# Tuning a minibinder against the antirestriction protein ArdA

Target, bacterial ArdA: MISFPLRREHTFQYCLDYFRYFLPSSGNLTSNGEYMADIVRDSGHEWNDFFIFAASGTDDFAYSAFRSQIEAMANVDDGTFRYADNEREGNLYFLEQDGGVHSGEYAMEYFYNGLCWIWQ

Starting binder, 64 residues: MKKIKDYKDNLVLLDTFEDDDGDEYLMLVVRKENGDLVILYIKLKEVETPEEFKKKLEELINEN

Modelled complex:
């Protein structure tokens, strides 16, 4: 399953107004972190208005591109993305599943983990 | 009548997927007032503008 918020910028932009939580898995359209940050900055939302709980399997064919996108977003140095495993300190986190492949079964596990994380 | 802005903390965007015909869907979760979680889908080619997307999301929230 391909991550929507990191795959299409128009849909990410629309969803920032309506969704607080994003659980993208194994998908990437660009490694340009400034491009993703521009979407947030243009939306007028602050860093603490949303949280991206990203996940991917390390054996997923999309893993390297997705990891690179997350790293590029985290490296934007103006505070738009703040890497942390909790929403009090940040809005971006990447969980890697050792040995995970590109499959619906792993995606459902990532969704379950993310939902448990946000609504404990 | 439910408003999207009152549900923001209860809306989770999961992912997109393609069906066998190549049509793309947005998969999302709504946490209802009673705590139940509902997985919902929006077919992306049926919502081509921001206004259509907002209207569809409002419909889904109010139907569930």
């Amino acid at each position: 399953m391909i991550s929507f918020p990191l795959r299409r910028e128009h849909t990410f932009q629309y969803c920032l107004d309506y969704f607080r939580y994003f659980l993208p898995s194994s998908g990437n359209l660009t490694s340009n972190g400034e491009y993703m940050a521009d979407i947030v900055r243009d939306s007028g939302h602050e860093w603490n208005d949303f949280f991206i709980f990203a996940a991917s399997g390390t054996d997923d064919f999309a893993y390297s591109a997705f990891r690179s996108q997350i790293e590029a977003m985290a490296n934007v140095d103006d505070g738009t993305f703040r890497y942390a495993d909790n929403e009090r300190e940040g809005n971006l986190y990447f969980l890697e599943q050792d040995g995970g492949v590109h499959s619906g079964e792993y995606a459902m596990e990532y969704f379950y983990n993310g939902l448990c994380w946000i609504w404990q | 009548m439910k408003k999207i802005k009152d549900y923001k903390d209860n809306l989770v965007l999961l992912d997109t997927f393609e069906d066998d015909d190549g049509d793309e869907y947005l998969m999302l979760v709504v946490r209802k007032e009673n705590g139940d979680l509902v997985i919902l889908y929006i077919k992306l080619k049926e919502v081509e503008t921001p206004e259509e997307f907002k209207k569809k999301l409002e419909e889904l929230i109010n139907e569930n």

The site combines ArdA's N-terminal loop, an aromatic stretch from Y14 to F22, and a helical surface bearing F111, L115, I118 and W119. The binder meets it with three strands and two helices. Every structure and binding outcome here is computed, not measured.

Mutations always name binder residues. Each variant is built on, and compared with, the current lead, initially the starting binder.

## D15Y

Problem: In strand 1, D15 touches target M1 and F111 and hydrogen-bonds to S25 and the S3 and F4 backbones. Is D15Y favourable or unfavourable?

Solution: Unfavourable, as modelled. Tyrosine keeps only target F111; its ring probably cannot replace aspartate's compact hydrogen bonding.

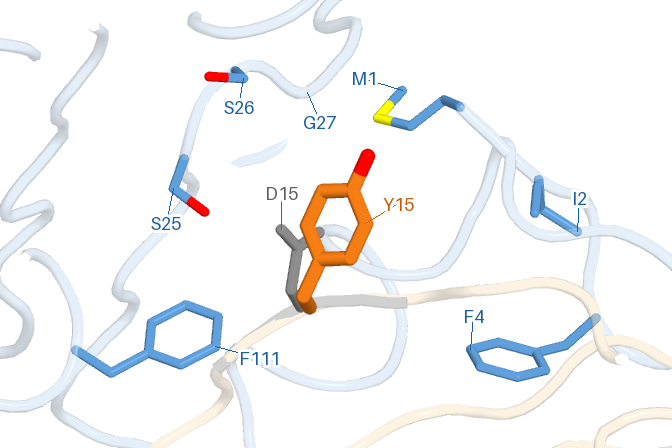
D15Y (old side chain gray, new orange) near target M1, S25 and F111 (blue). Dashes in these pictures mark polar contacts in a single prediction; the text goes by what most predictions agree on, which may be fewer bonds.

## D15E

Problem: What happens to binding when D15E lengthens that hydrogen-bonding aspartate?

Solution: Predicted binding stays level. Glutamate retains target S25 and F111, suggesting that a longer acid suffices.

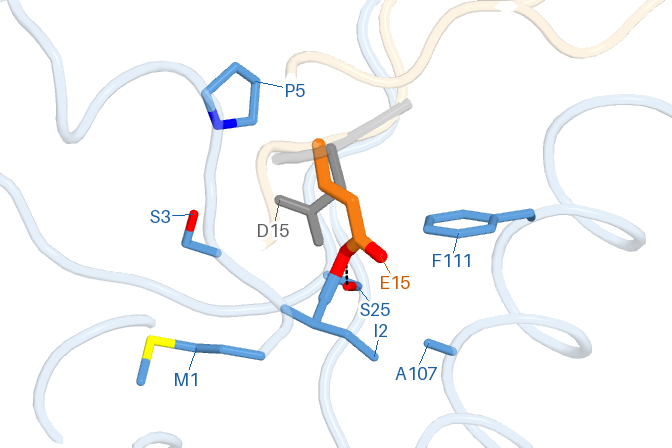
D15E near target S3, S25 and F111.

## R31L

Problem: In strand 2, R31 rests against target W119. Does R31L bind more or less tightly?

Solution: Less tightly, by prediction. Leucine still meets W119, while binder K8 loses its backbone bond to target R20. The local contacts offer no explanation.

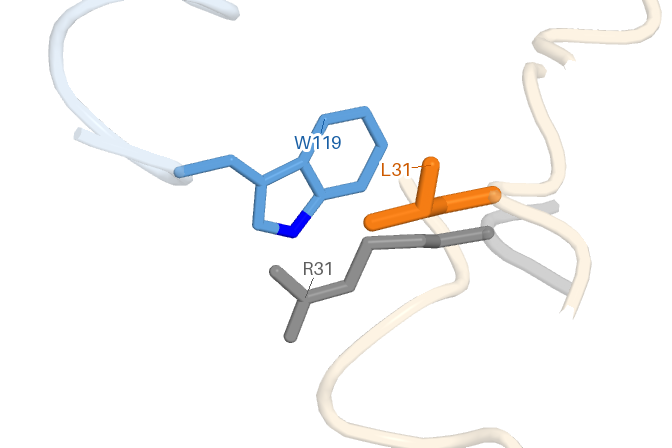
R31L beside target W119.

## L14K/L28R/R31L

Problem: In the sheet, L14 touches target L23 and F111, L28 target F19, and R31 target W119. How does L14K/L28R/R31L affect affinity?

Solution: Predicted affinity falls steeply, and no reliable binding arrangement emerges. Charges facing hydrophobic surfaces are a plausible cause, though neither is tested alone.

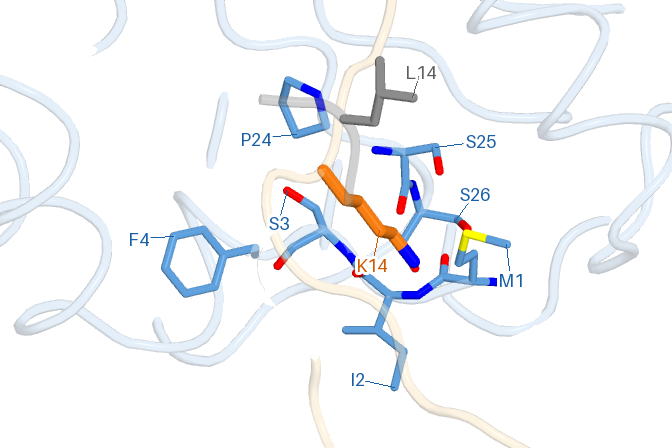
L14K, overlaid on the earlier pose, near target F4, P24 and S25.

## L11I

Problem: In strand 1, L11 contacts target F19. Is L11I the better binder?

Solution: No, it is predicted to be far worse. Isoleucine keeps F19, but binder F53 loses target C15. Branching nearer the backbone may disturb the surrounding fit.

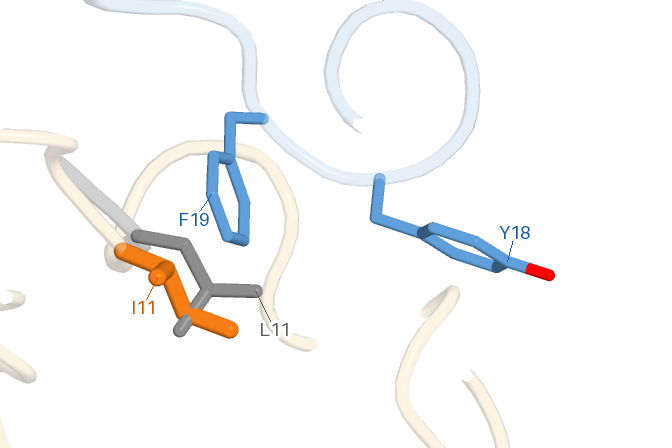
L11I beside target Y18 and F19.

## T16D

Problem: In strand 1, T16 shares a backbone hydrogen bond with target I2. Where does T16D stand against the current lead?

Solution: Level, as computed. Aspartate touches target F4 instead, perhaps offsetting the loss of binder E24's salt bridge to target R7.

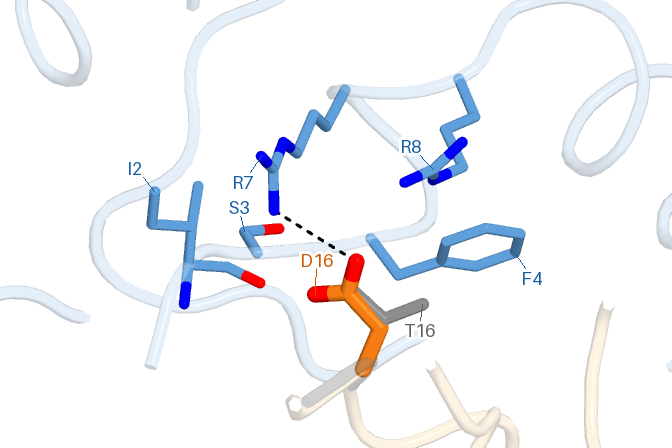
T16D near target I2, F4 and R7.

## D15I/E24F/R31L

Problem: D15 hydrogen-bonds to the target's N-terminal loop, E24 in strand 2 pairs with target R7 and R8, and R31 touches target W119. Is D15I/E24F/R31L favourable?

Solution: Strongly unfavourable, by prediction. The binder cannot be placed reliably, possibly because several polar anchors vanish together.

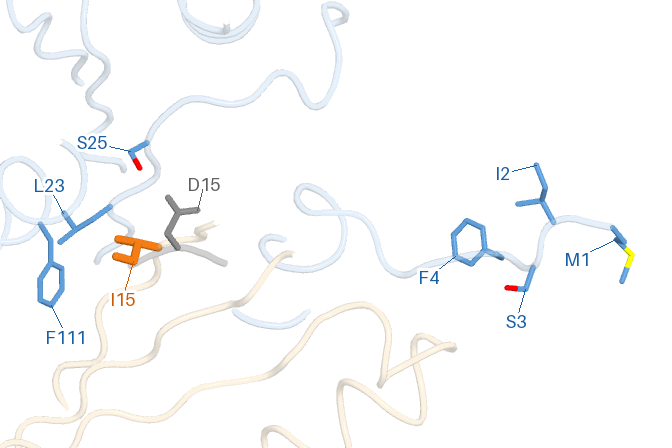
D15I near target S3, F4 and S25.

## D15E/R31I

Problem: D15 bonds to target S3, F4 and S25, and R31 meets target W119. What happens with D15E/R31I?

Solution: Predicted binding deteriorates. E15 only grazes target S25 and S26, and I31 target I118. Binder D9, V12 and V29 all lose target W119. Since D15E alone is neutral, R31I or the combination seems responsible.

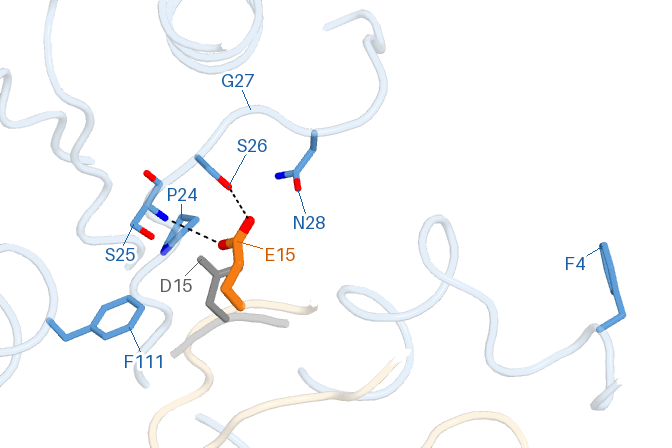
D15E near target S25, S26 and F111.

## V12A

Problem: In strand 1, V12 sits against target Y21, L23, L115, I118 and W119. Does V12A bind more or less tightly?

Solution: More tightly, as modelled, and it becomes the current lead. Alanine touches only target W119, and the binder shifts: K8 reaches target D17, while D9 gains packing and L11 a backbone bond with target R20. Some contacts go, including binder D15's bond to target S25. A smaller side chain may let the strand settle closer.

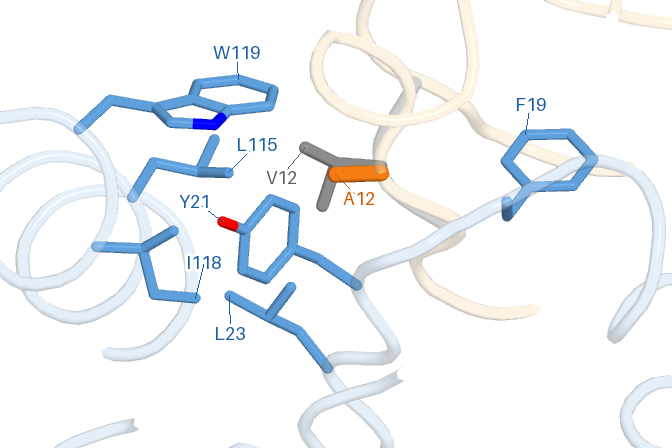
V12A among target Y21, L115, I118 and W119.

## E18I

Problem: In strand 1, E18 now has no stable target partner. How does E18I affect affinity?

Solution: Predicted affinity is essentially unaffected. Isoleucine finds no partner either, which probably explains the tolerance.

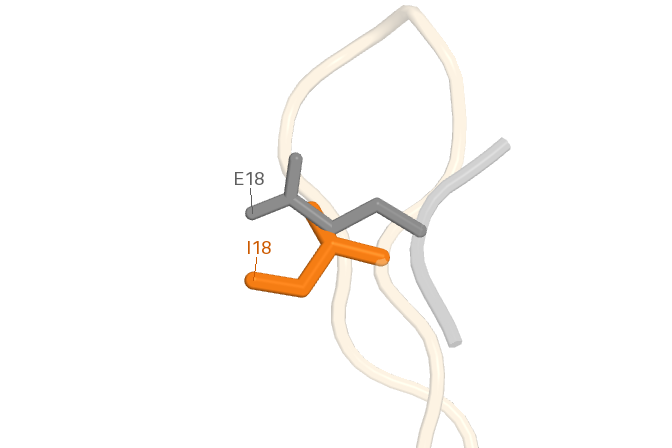
E18I, with no target residue near enough to draw.

## R31L with A12 present

Problem: R31 still lies against target W119. Is R31L the better binder here?

Solution: No, it is predicted to be comparable. Leucine preserves the contact, so its earlier penalty apparently depends on context.

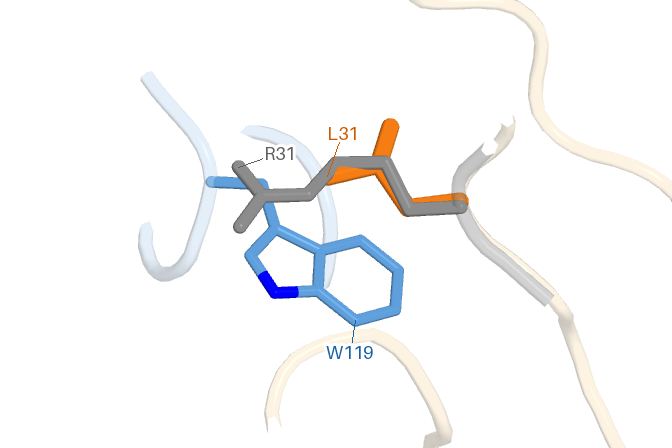
R31L beside target W119.

## A12F

Problem: A12 touches only target W119. Where does A12F stand against the current lead?

Solution: Far behind in predicted binding. Phenylalanine adds target Y21, L115 and I118, but binder D9 loses target R20 and W119. The ring probably props the surfaces apart.

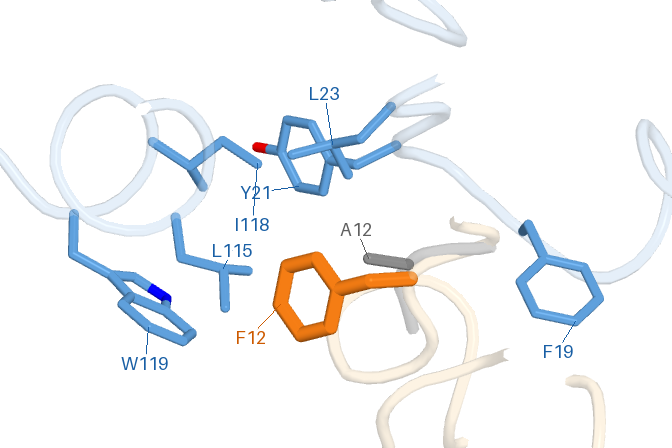
A12F among target Y21, L115, I118 and W119.

## P50V/K54W

Problem: In helix 2, P50 touches target F4 and Y14, and K54 target Y18. Is P50V/K54W favourable?

Solution: Unfavourable, as computed. Valine keeps target F4, and tryptophan covers target C15, Y18 and F19. Binder F53 and L57 lose contacts on that patch, suggesting that the newcomers displace their neighbours.

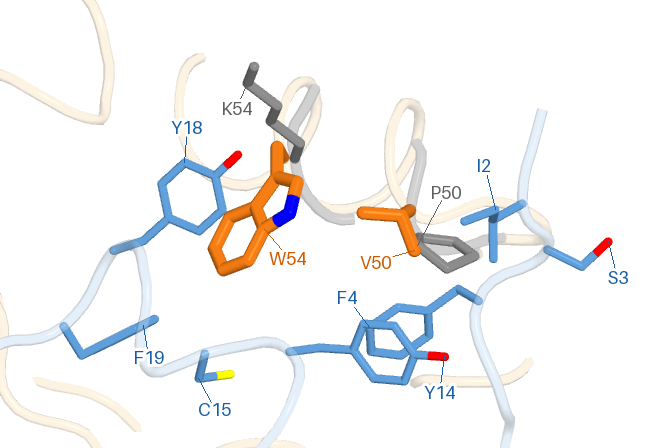
P50V/K54W near target F4, C15, Y18 and F19.

## D9L/L11I

Problem: Loop residue D9 forms a salt bridge with target R20, while L11 touches target F19 and bonds to the R20 and Y21 backbones. What happens with D9L/L11I?

Solution: Predicted binding deteriorates sharply. Packing survives, but the bridge and both backbone bonds disappear, although binder E24 gains bridges to target R7 and R8. L11I, damaging alone earlier, is the likelier cause.

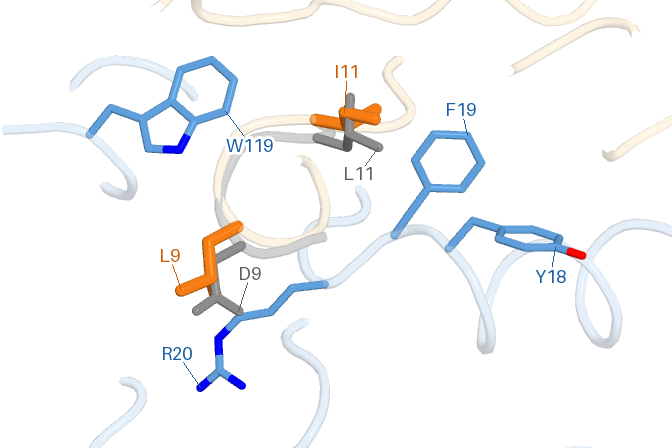
D9L/L11I near target F19, R20 and W119.

## E48N/K54E

Problem: Loop residue E48 grazes target F4, and K54 leans on target Y18. Does E48N/K54E bind more or less tightly?

Solution: More tightly, by prediction, so both mutations enter the current lead. N48 brushes target F4 and P5, and E54 adds a hydrogen bond to target Y18. Binder T16 also gains one to target R8. Carboxylates are good acceptors for tyrosine's hydroxyl, which may help, but neither mutation is isolated.

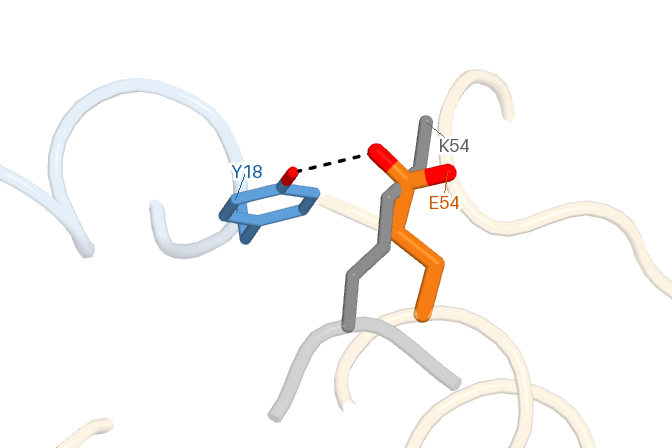
K54E beside target Y18.

## F53Y

Problem: In helix 2, F53 contacts target Y14 and Y18. How does F53Y affect affinity?

Solution: Predicted affinity goes down. Tyrosine meets target C15 instead, while binder L44 and V47 lose target L6 and F4, respectively. A hydroxyl on a rigid ring may force repacking.

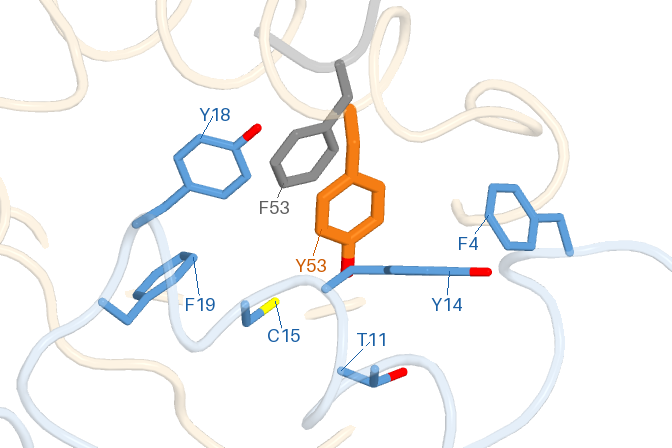
F53Y near target Y14, C15 and Y18.

## I4W/D9L/E18M

Problem: I4 in helix 1 touches target Y18, D9 pairs with target R20, and E18 skims target R8. Is I4W/D9L/E18M the better binder?

Solution: No, it is predicted to be comparable. Each position keeps its partners, though leucine cannot form the salt bridge. That bridge appears dispensable, unless the other mutations compensate.

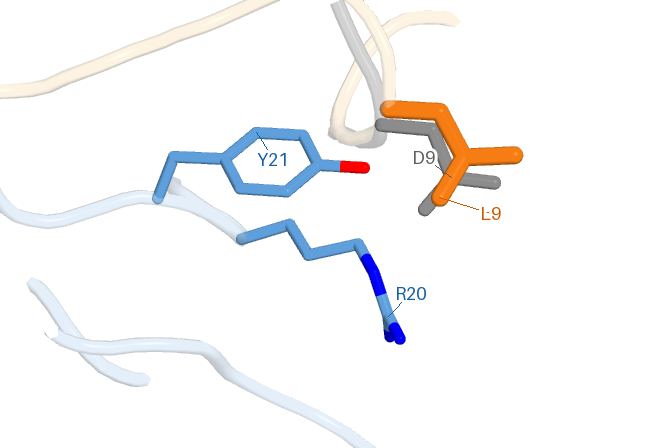
D9L beside target R20 and Y21.

## K8I/T49F

Problem: K8 in helix 1 lies along target Y18, F19 and R20 and hydrogen-bonds to the L16 backbone. Binder loop residue T49 grazes target F4. Where does K8I/T49F stand?

Solution: Far behind the current lead, as modelled. Isoleucine keeps the packing but loses the L16 bond, F49 meets target Y14, and binder T16 loses target R8. Removing lysine's amine may matter, but the two effects cannot be separated.

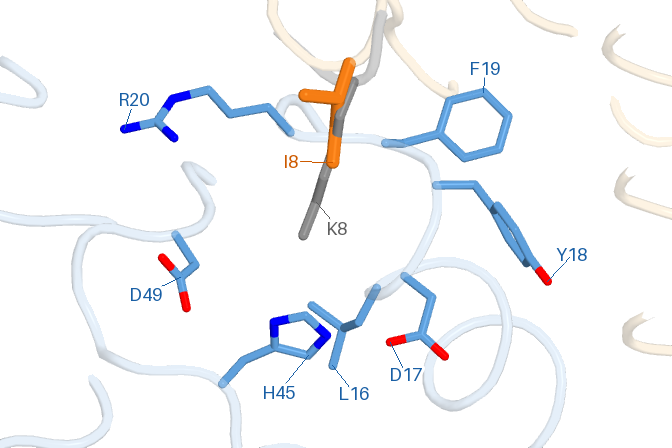
K8I near target L16, Y18, F19 and R20.

## E24V/N48E/F53Q

Problem: E24 forms a salt bridge with target R8, N48 brushes target F4 and P5, and F53 touches target Y14 and Y18. Is E24V/N48E/F53Q favourable?

Solution: Favourable, by prediction, and it becomes the current lead. The new residues make little or no target contact, but binder L26 now reaches target C15 and F19, and binder E18 lies against target R8. The gain may come from collective repacking.

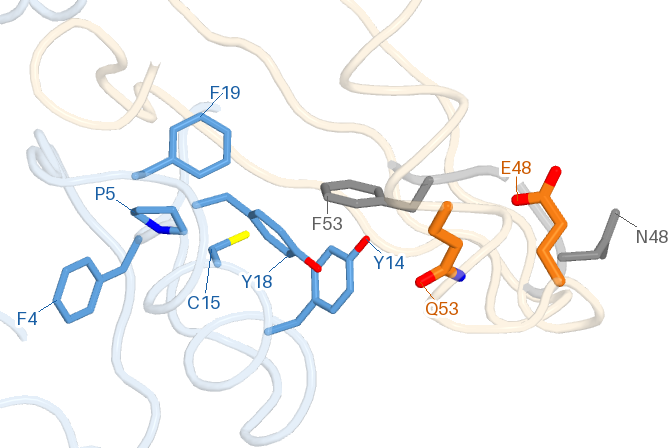
N48E/F53Q with target F4, P5, Y14 and Y18.

## What ArdA wants from a binder

The best design carries V12A/E24V/F53Q/K54E, with position 48 back to glutamate, and is predicted to bind far better than the start.

Its sequence: MKKIKDYKDNLALLDTFEDDDGDVYLMLVVRKENGDLVILYIKLKEVETPEEQEKKLEELINEN

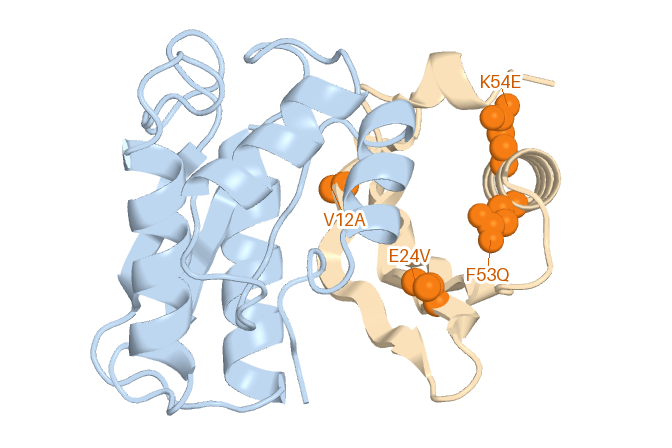
The final complex, with target pale blue, binder pale orange and side chains differing from the start as orange spheres.

The predictions favour a strand that pairs with the backbone of target Y21 and L23, with leucine at binder position 11 and a small residue at 12. Hydrophobic side chains surround it: binder L13, L26, L28 and L57 cover target F19, binder L14 and M27 meet target F111, and binder V29 and L37 meet target L115 and W119.

At the binder's edges, they favour keeping lysine at 8 and an acid at 15. Glutamate at 54, bonded to target Y18, and glutamine at 53 also fare well, although positions 8 and 54, like Q53, are tested only in combinations. Binder position 18 appears tolerant.

The predictions argue against bulk at binder position 12, isoleucine at 11, tyrosine at 15 or 53, and probably charges on the sheet's hydrophobic face. A side chain that touches more of ArdA can still lower predicted affinity when its neighbours lose their hold.